# A minibinder against a thioredoxin-like fold protein

The site posed a problem of mixed chemistry. A target helix offered nonpolar and aromatic side chains, while the neighbouring strands placed arginines, a histidine and a glutamate beside small hydrophobic patches. A binder had to cover the greasy surface while accommodating the polar groups around it.

The target was a thioredoxin-like fold domain-containing protein from Gammaproteobacteria: MRITLVKKVLADGQDCRKCRDVMERLERGDHLGRIDRILVADERNPGSAGWMVAQHYGVESAPFFVVHHDDGSEQVYTVFLAFVRDVLEPLGRPSP

The starting design was a helical minibinder of 64 residues: GELSEEDQEVAFIIFRSFVNEAKKNGFTKETLESFIKRLEKTLPKLLTEFLKKRLEKVFERELQ

Computed backbone of the complex, before any changes:
Amino acid sequence: MRITLVKKVLADGQDCRKCRDVMERLERGDHLGRIDRILVADERNPGSAGWMVAQHYGVESAPFFVVHHDDGSEQVYTVFLAFVRDVLEPLGRPSP
Amino acid sequence: GELSEEDQEVAFIIFRSFVNEAKKNGFTKETLESFIKRLEKTLPKLLTEFLKKRLEKVFERELQ
């Protein structure tokens, strides 16, 4: 399983508010280590990696998650609580 | 020249996504043409060419 987070960076260089909230919740739940890749959708750069991925999936905003399974299947989560329920809860807490 | 590490990560994500769609919808010429049109619409030339080559190889293999 490979988990990619796309987060939005605002024109002033700061992470968007929802992105900061998601990062804080991942940190509190000790789930940051489960994120294999973070791509940035830069508000100042429409050609940034995060926006290219967002455009491919037809996702208009960040943050969102792309989950790729070993069998080649994938899911896209634009609602954090759905990602928690469907992906993080079944995995449990990360081992030390 | 060559793709940056970040562009390679983007290419990998999109490639796996399209292969997954093809598994559901079929490895057909119509599906491949649709994917190439989407790539040309959304990505820089270098990244589009990289993905097109890989997708064409997979579709050739699956059609055999």

Every structure and effect described here was computed by modelling the complex, and none was measured.

At the start, binder helix 1 supplied most of the interface, reaching from the target's Arg2 and Arg37 to its His56, Tyr57 and His68. Binder Leu43, Pro44 and Leu47 gathered around target Met52.

## The end of helix 2 and the face of helix 1

The variant changing binder Thr42 to Ile was predicted to gain affinity. At the end of helix 2, threonine had touched only target Gln55, whereas isoleucine also reached Met52 and His56. The larger, nonpolar side chain probably covered the target helix better. Although binder Glu9 lost its salt bridge to target Arg2, and binder Ile13 drew away from target Thr4 and Val53, this variant became the current lead.

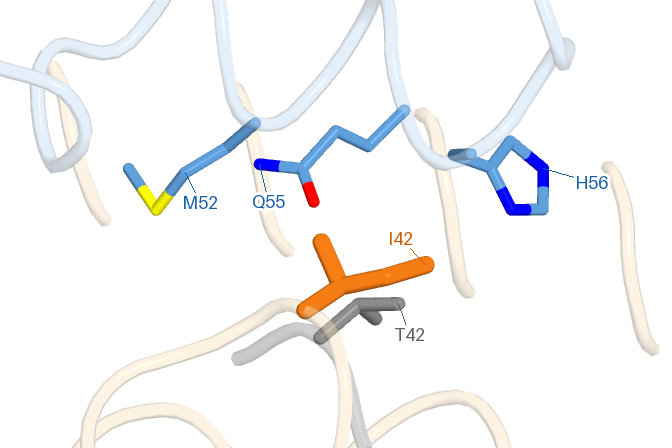
Thr42 to Ile beside target Met52, Gln55 and His56, with the old side chain gray, the new one orange and target residues blue. Dashes in these pictures mark polar contacts in a single prediction; the text follows the consensus of the predictions, so the two can differ.

With Glu9 to Asp, Ile13 to Phe and Ile42 to Ser, the lead was modelled as a far weaker binder. The variant could not be placed reliably on the target. Previously, Glu9 had rested against target Arg37, and Ile13 against target Tyr57 and His68. A shorter acid, a crowding ring or the loss of nonpolar surface at position 42 could each have contributed.

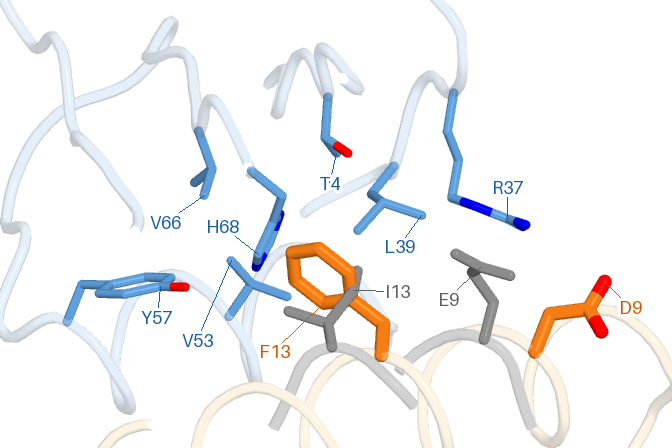
Ile13 to Phe and Glu9 to Asp, with target residues including Arg37, Tyr57 and His68.

Glu6 to Asp with Lys23 to Arg was flagged for a predicted affinity gain. Glu6 had lain against target Ala49, but Asp6 formed a salt bridge with target Arg37 and contacted target Leu39. Arg23 only grazed the target loop at Asp71 and Gly72. Binder Glu9 regained its bridge to target Arg2 and reached target Leu39, while Ile13 recovered target Thr4. Better charge pairing was a plausible cause, though neither replacement was tested alone. Both were carried forward.

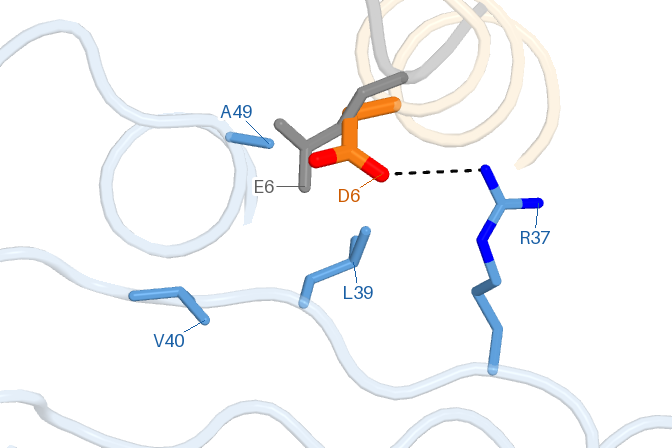
Glu6 to Asp near target Arg37, Leu39, Val40 and Ala49.

## The middle of helix 1 and the target histidines

For the variant combining Ile14 to Phe, Arg16 to Leu and Arg54 to Lys, the interface was predicted to bind worse. Phe14 kept target His56 and added Met52. Leu16 stayed against target His68 but lacked arginine's hydrogen bond to the His69 backbone, and position 54 remained outside the interface.

Elsewhere, binder Asn20 and Phe35 gained contacts, while Asp6, Val10 and Ser17 parted from target Leu39, Val53 and Tyr57, respectively. The new contacts may have come at the cost of how well helix 1 was seated.

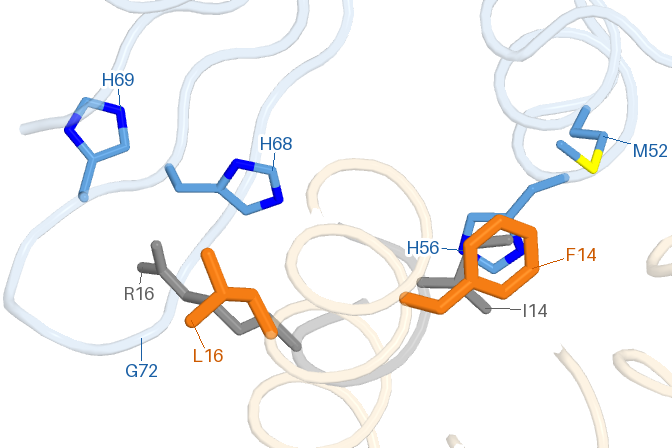
Arg16 to Leu and Ile14 to Phe, with target Met52, His56, His68 and His69.

A related variant, Ile14 to Phe and Arg16 to Leu with binder Leu39 to Ala, was expected to lose a great deal of affinity. No dependable bound arrangement emerged. Binder Leu39, in helix 2, had made no lasting contact with the target, so the contacts did not explain why this combination fared so poorly.

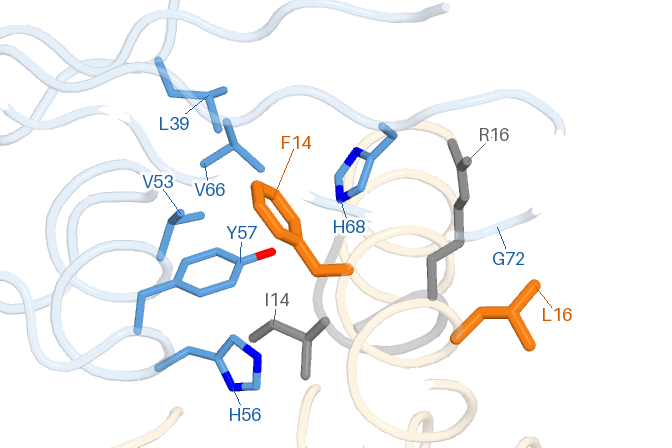
Arg16 to Leu and Ile14 to Phe, laid onto the earlier design's pose near target His56, Tyr57 and His68.

Carrying Ile13 to Leu, Arg16 to Leu and Ser17 to Met, the design was computed to be a much weaker binder than the current lead. Its position on the target was uncertain. In the lead, Ile13 sat among target Thr4, Val53, Tyr57 and His68, and Ser17 hydrogen-bonded to target His56 and Glu74. Methionine lacks serine's hydroxyl and needs more room, which offered one explanation, but the replacements could not be separated.

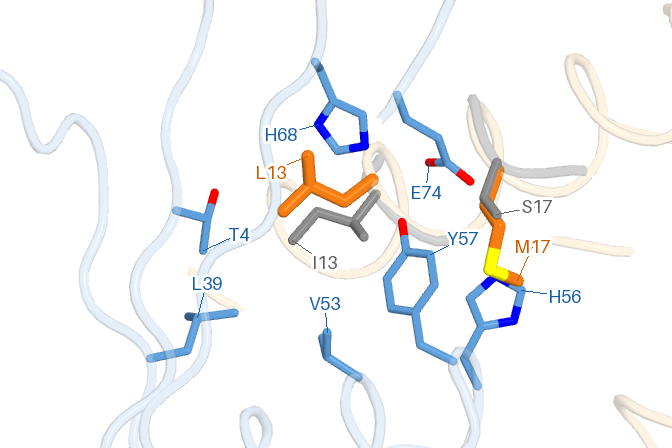
Ser17 to Met and Ile13 to Leu, superimposed on the earlier design's pose near target His56, Tyr57, His68 and Glu74.

## Helix 2 and the rim of the interface

Lys41 to Glu was flagged for a predicted loss of affinity. Neither side chain at this helix 2 position engaged the target consistently, leaving no explanation in the contacts. The charge reversal may have acted within the binder or at longer range.

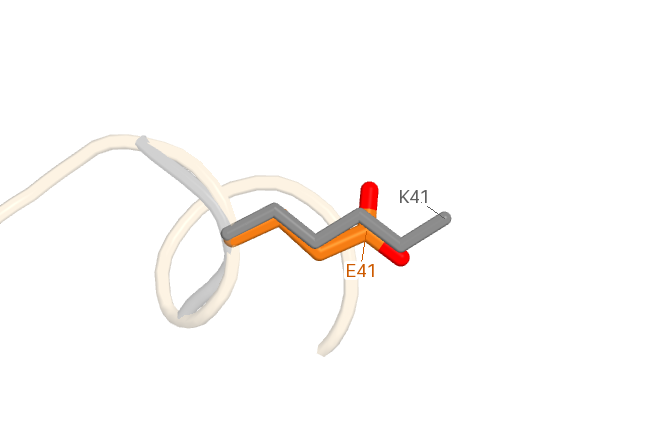
Lys41 to Glu, with no target residue near enough to be drawn.

For the Arg38 to Ile variant, the modelled interface bound far worse. Arg38, also in helix 2, had only brushed target His56. Isoleucine made no persistent contact, and binder Ile42 lost its hold on target Met52. The effect was large for so marginal a contact, suggesting that arginine helped to position helix 2.

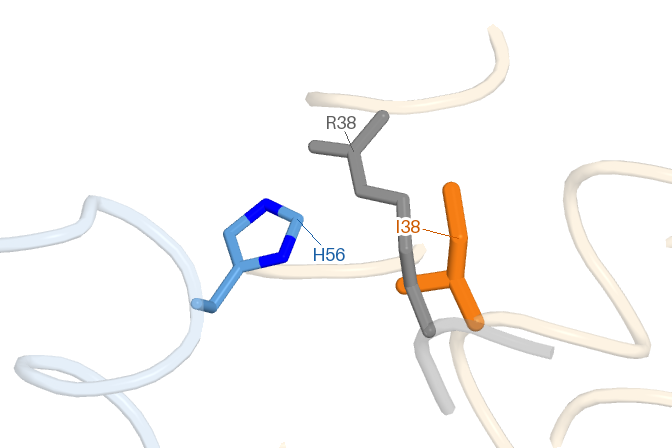
Arg38 to Ile beside target His56.

The variant pairing Phe12 to Arg with Phe35 to Ser was predicted to lose affinity. Phe12 had lightly touched target Arg2, and Arg12 put a second positive charge beside it. Position 35 had no stable target contact in either form. Repulsion, or the loss of a ring that supported the binder's fold, could have been responsible.

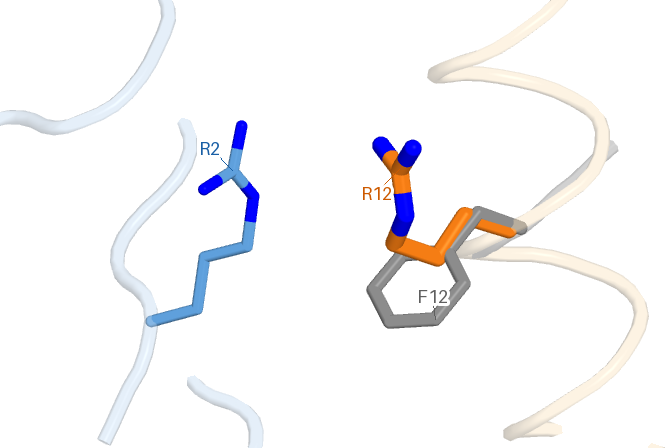
Phe12 to Arg next to target Arg2.

With Asp7 to Glu, binder Leu39 to Ala and Glu60 to Lys, the design was modelled as a stronger binder. Asp7 had skimmed target Met52, but none of the new side chains held a target contact, so the gain had no evident source at the interface. All three entered the current lead. Ala39, seen earlier in a much poorer combination, was evidently acceptable in this one.

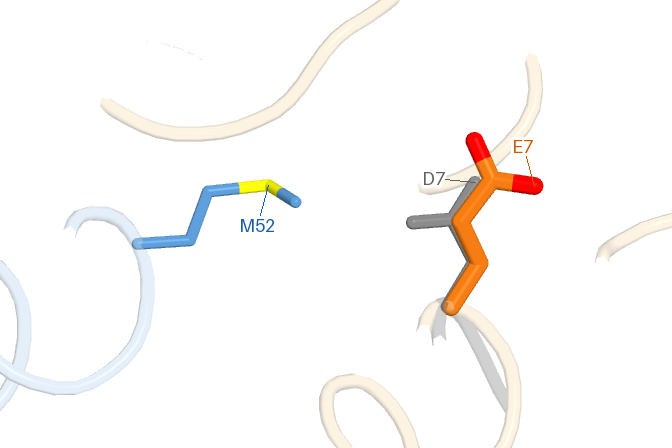
Asp7 to Glu near target Met52.

## Helix 1 beside the target loop

Asn20 to Ala was flagged as making little difference to predicted affinity. Asparagine had made glancing contact with target Gly72, Ser73 and Glu74, and alanine grazed only Gly72. The amide appeared to contribute little, and the lead kept Asn20.

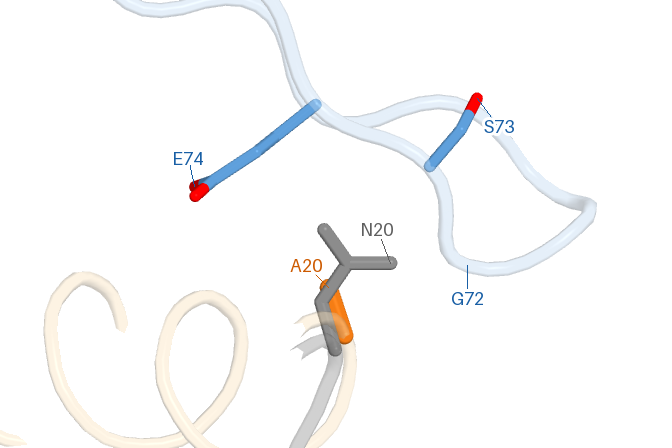
Asn20 to Ala alongside target Gly72, Ser73 and Glu74.

For the variant with Val10 to Ala, Arg16 to Phe and Arg23 to Val, the interface was computed to bind much worse. Val10 had spanned target Ala49, Met52 and Val53, whereas alanine reached only Ala49. Phe16 spread from target His68 onto Gly72 and Glu74, and Val23 lost touch with the loop.

The binder shifted, gaining contacts with target Arg2, Arg37 and Gly72. Meanwhile its Ser17, Phe18 and Ile42 separated from target Tyr57, His56 and Met52, respectively. The gains along the strands and loop apparently could not offset a looser fit on the target helix.

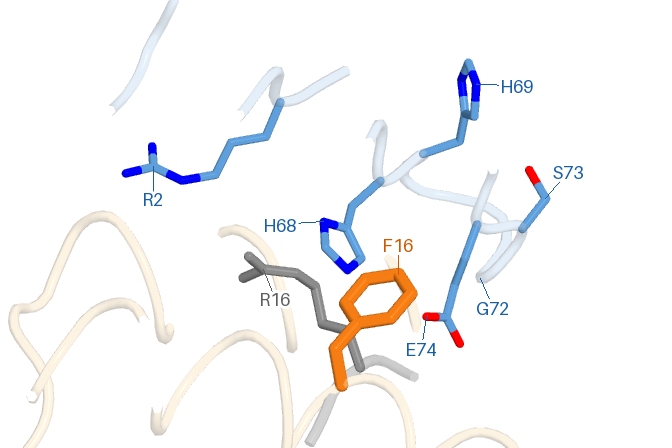
Arg16 to Phe, with target residues including Arg2, His68, Gly72 and Glu74.

## Helix 1 against the target strands

The Glu9 to Gln variant was expected to lose affinity. Glutamate had formed a salt bridge with target Arg2 and rested on target Arg37 and Leu39. Glutamine kept only the Arg37 contact, and binder Glu5 lost a backbone hydrogen bond with that arginine. Because the two side chains are similar in size, the missing charge was the likely cause.

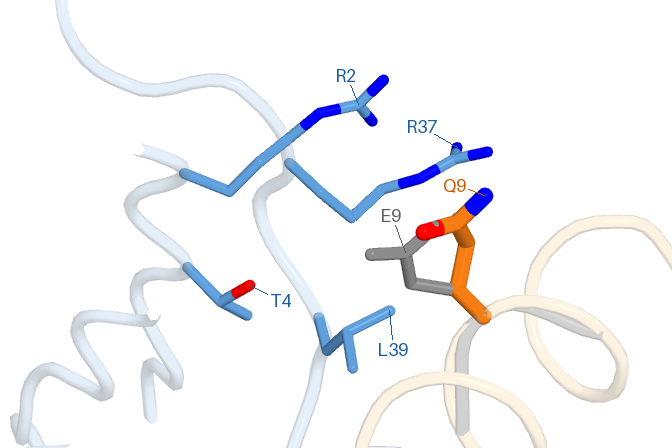
Glu9 to Gln among target Arg2, Thr4, Arg37 and Leu39.

As a variant of the current lead, Glu5 to Leu with Glu9 to Gly and Phe18 to Tyr was predicted to be a weaker binder. Leu5 and Gly9 scarcely reached target Arg37, and the salt bridges from binder positions 6 and 9 both disappeared. Tyr18 lay against target His56 as phenylalanine had. Binder Asn20 gained target Gly72, and Arg16 was no longer close to target Arg2. Lost charge pairing again seemed plausible, although glycine could also have loosened the helix.

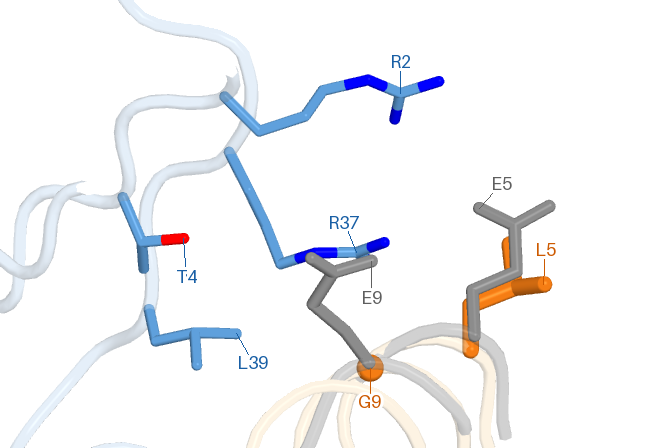
Glu9 to Gly and Glu5 to Leu, with target Arg2, Thr4, Arg37 and Leu39.

Ile13 to Asn was flagged for a large predicted affinity loss. Isoleucine had filled the space bounded by target Thr4, Val53, Tyr57 and His68, where helix meets strands. With asparagine, no trustworthy complex was obtained. Burying an amide without hydrogen-bond partners is costly, and this lone replacement suggested that position 13 served as a hydrophobic anchor.

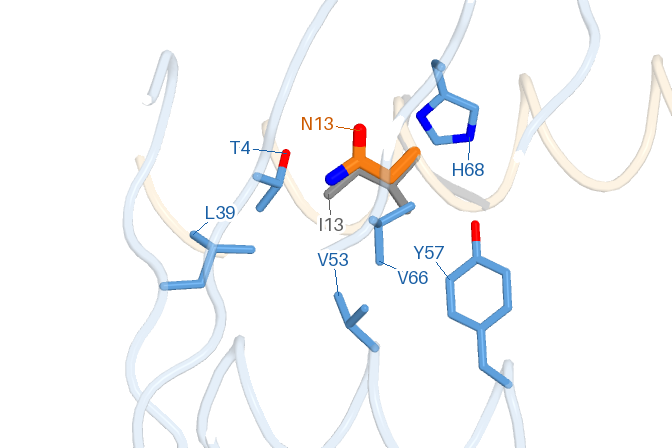
Ile13 to Asn, laid onto the earlier design's pose among target Thr4, Val53, Tyr57 and His68.

For the Arg16 to Glu variant, the interface was predicted to bind worse. Arginine had leaned on target His68 while sitting near the like charge of target Arg2. Glutamate removed that apparent conflict but hardly touched His68. Binder Glu5 exchanged its backbone hydrogen bond with target Arg37 for a salt bridge, and Phe12 settled against target Arg2. Covering His68 may have mattered more than relieving the repulsion, and Arg16 stayed.

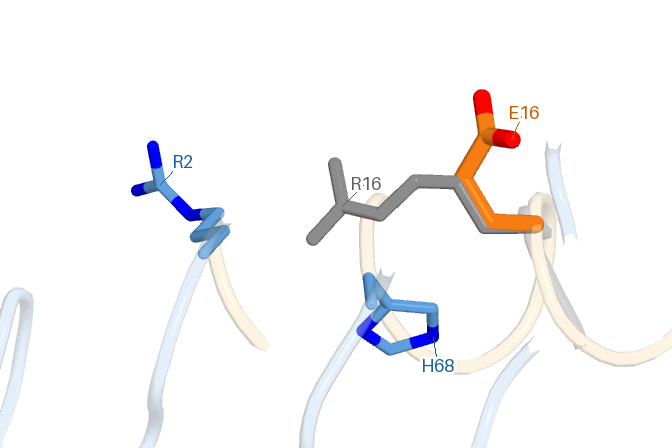
Arg16 to Glu with target Arg2 and His68.

## The whole interface

The best design overall carried Glu6 to Asp, Asp7 to Glu, Lys23 to Arg, Leu39 to Ala, Thr42 to Ile and Glu60 to Lys. It was predicted to bind far better than the start, with a confidently modelled interface.

Its sequence was: GELSEDEQEVAFIIFRSFVNEARKNGFTKETLESFIKRAEKILPKLLTEFLKKRLEKVFKRELQ

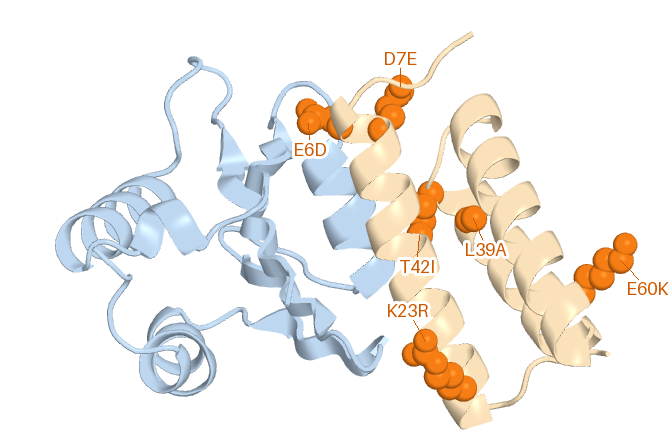
The final complex, with the target pale blue, the binder pale orange and side chains that differ from the start as orange spheres.

The predictions favored a nonpolar centre, with binder Ile13 between the target's helix and strands and Ile42 across target Met52, Gln55 and His56. Single replacements supported both choices. Binder Val10, Leu43, Pro44 and Leu47 completed the cover of target Met52, Ile14 and Phe18 met target His56, and a small hydroxyl side chain, Ser17, bonded to target His56 and Glu74. These latter roles rested on modelled contacts, without isolated tests.

Toward the strands, the predictions favored acids at binder positions 6 and 9, facing target Arg37 and Arg2, with the clearer evidence for Glu9. They also favored keeping binder Arg16 against target His68, and retaining Arg38 and Lys41 despite their little or no direct contact.

The changes to avoid, by the same predictions, were a polar amide at position 13, a neutral residue at 9, an acid at 16 or 41, and isoleucine at 38. Combined replacements also cautioned, less firmly, against shrinking Val10, enlarging Ser17 or placing a positive charge at position 12 beside target Arg2.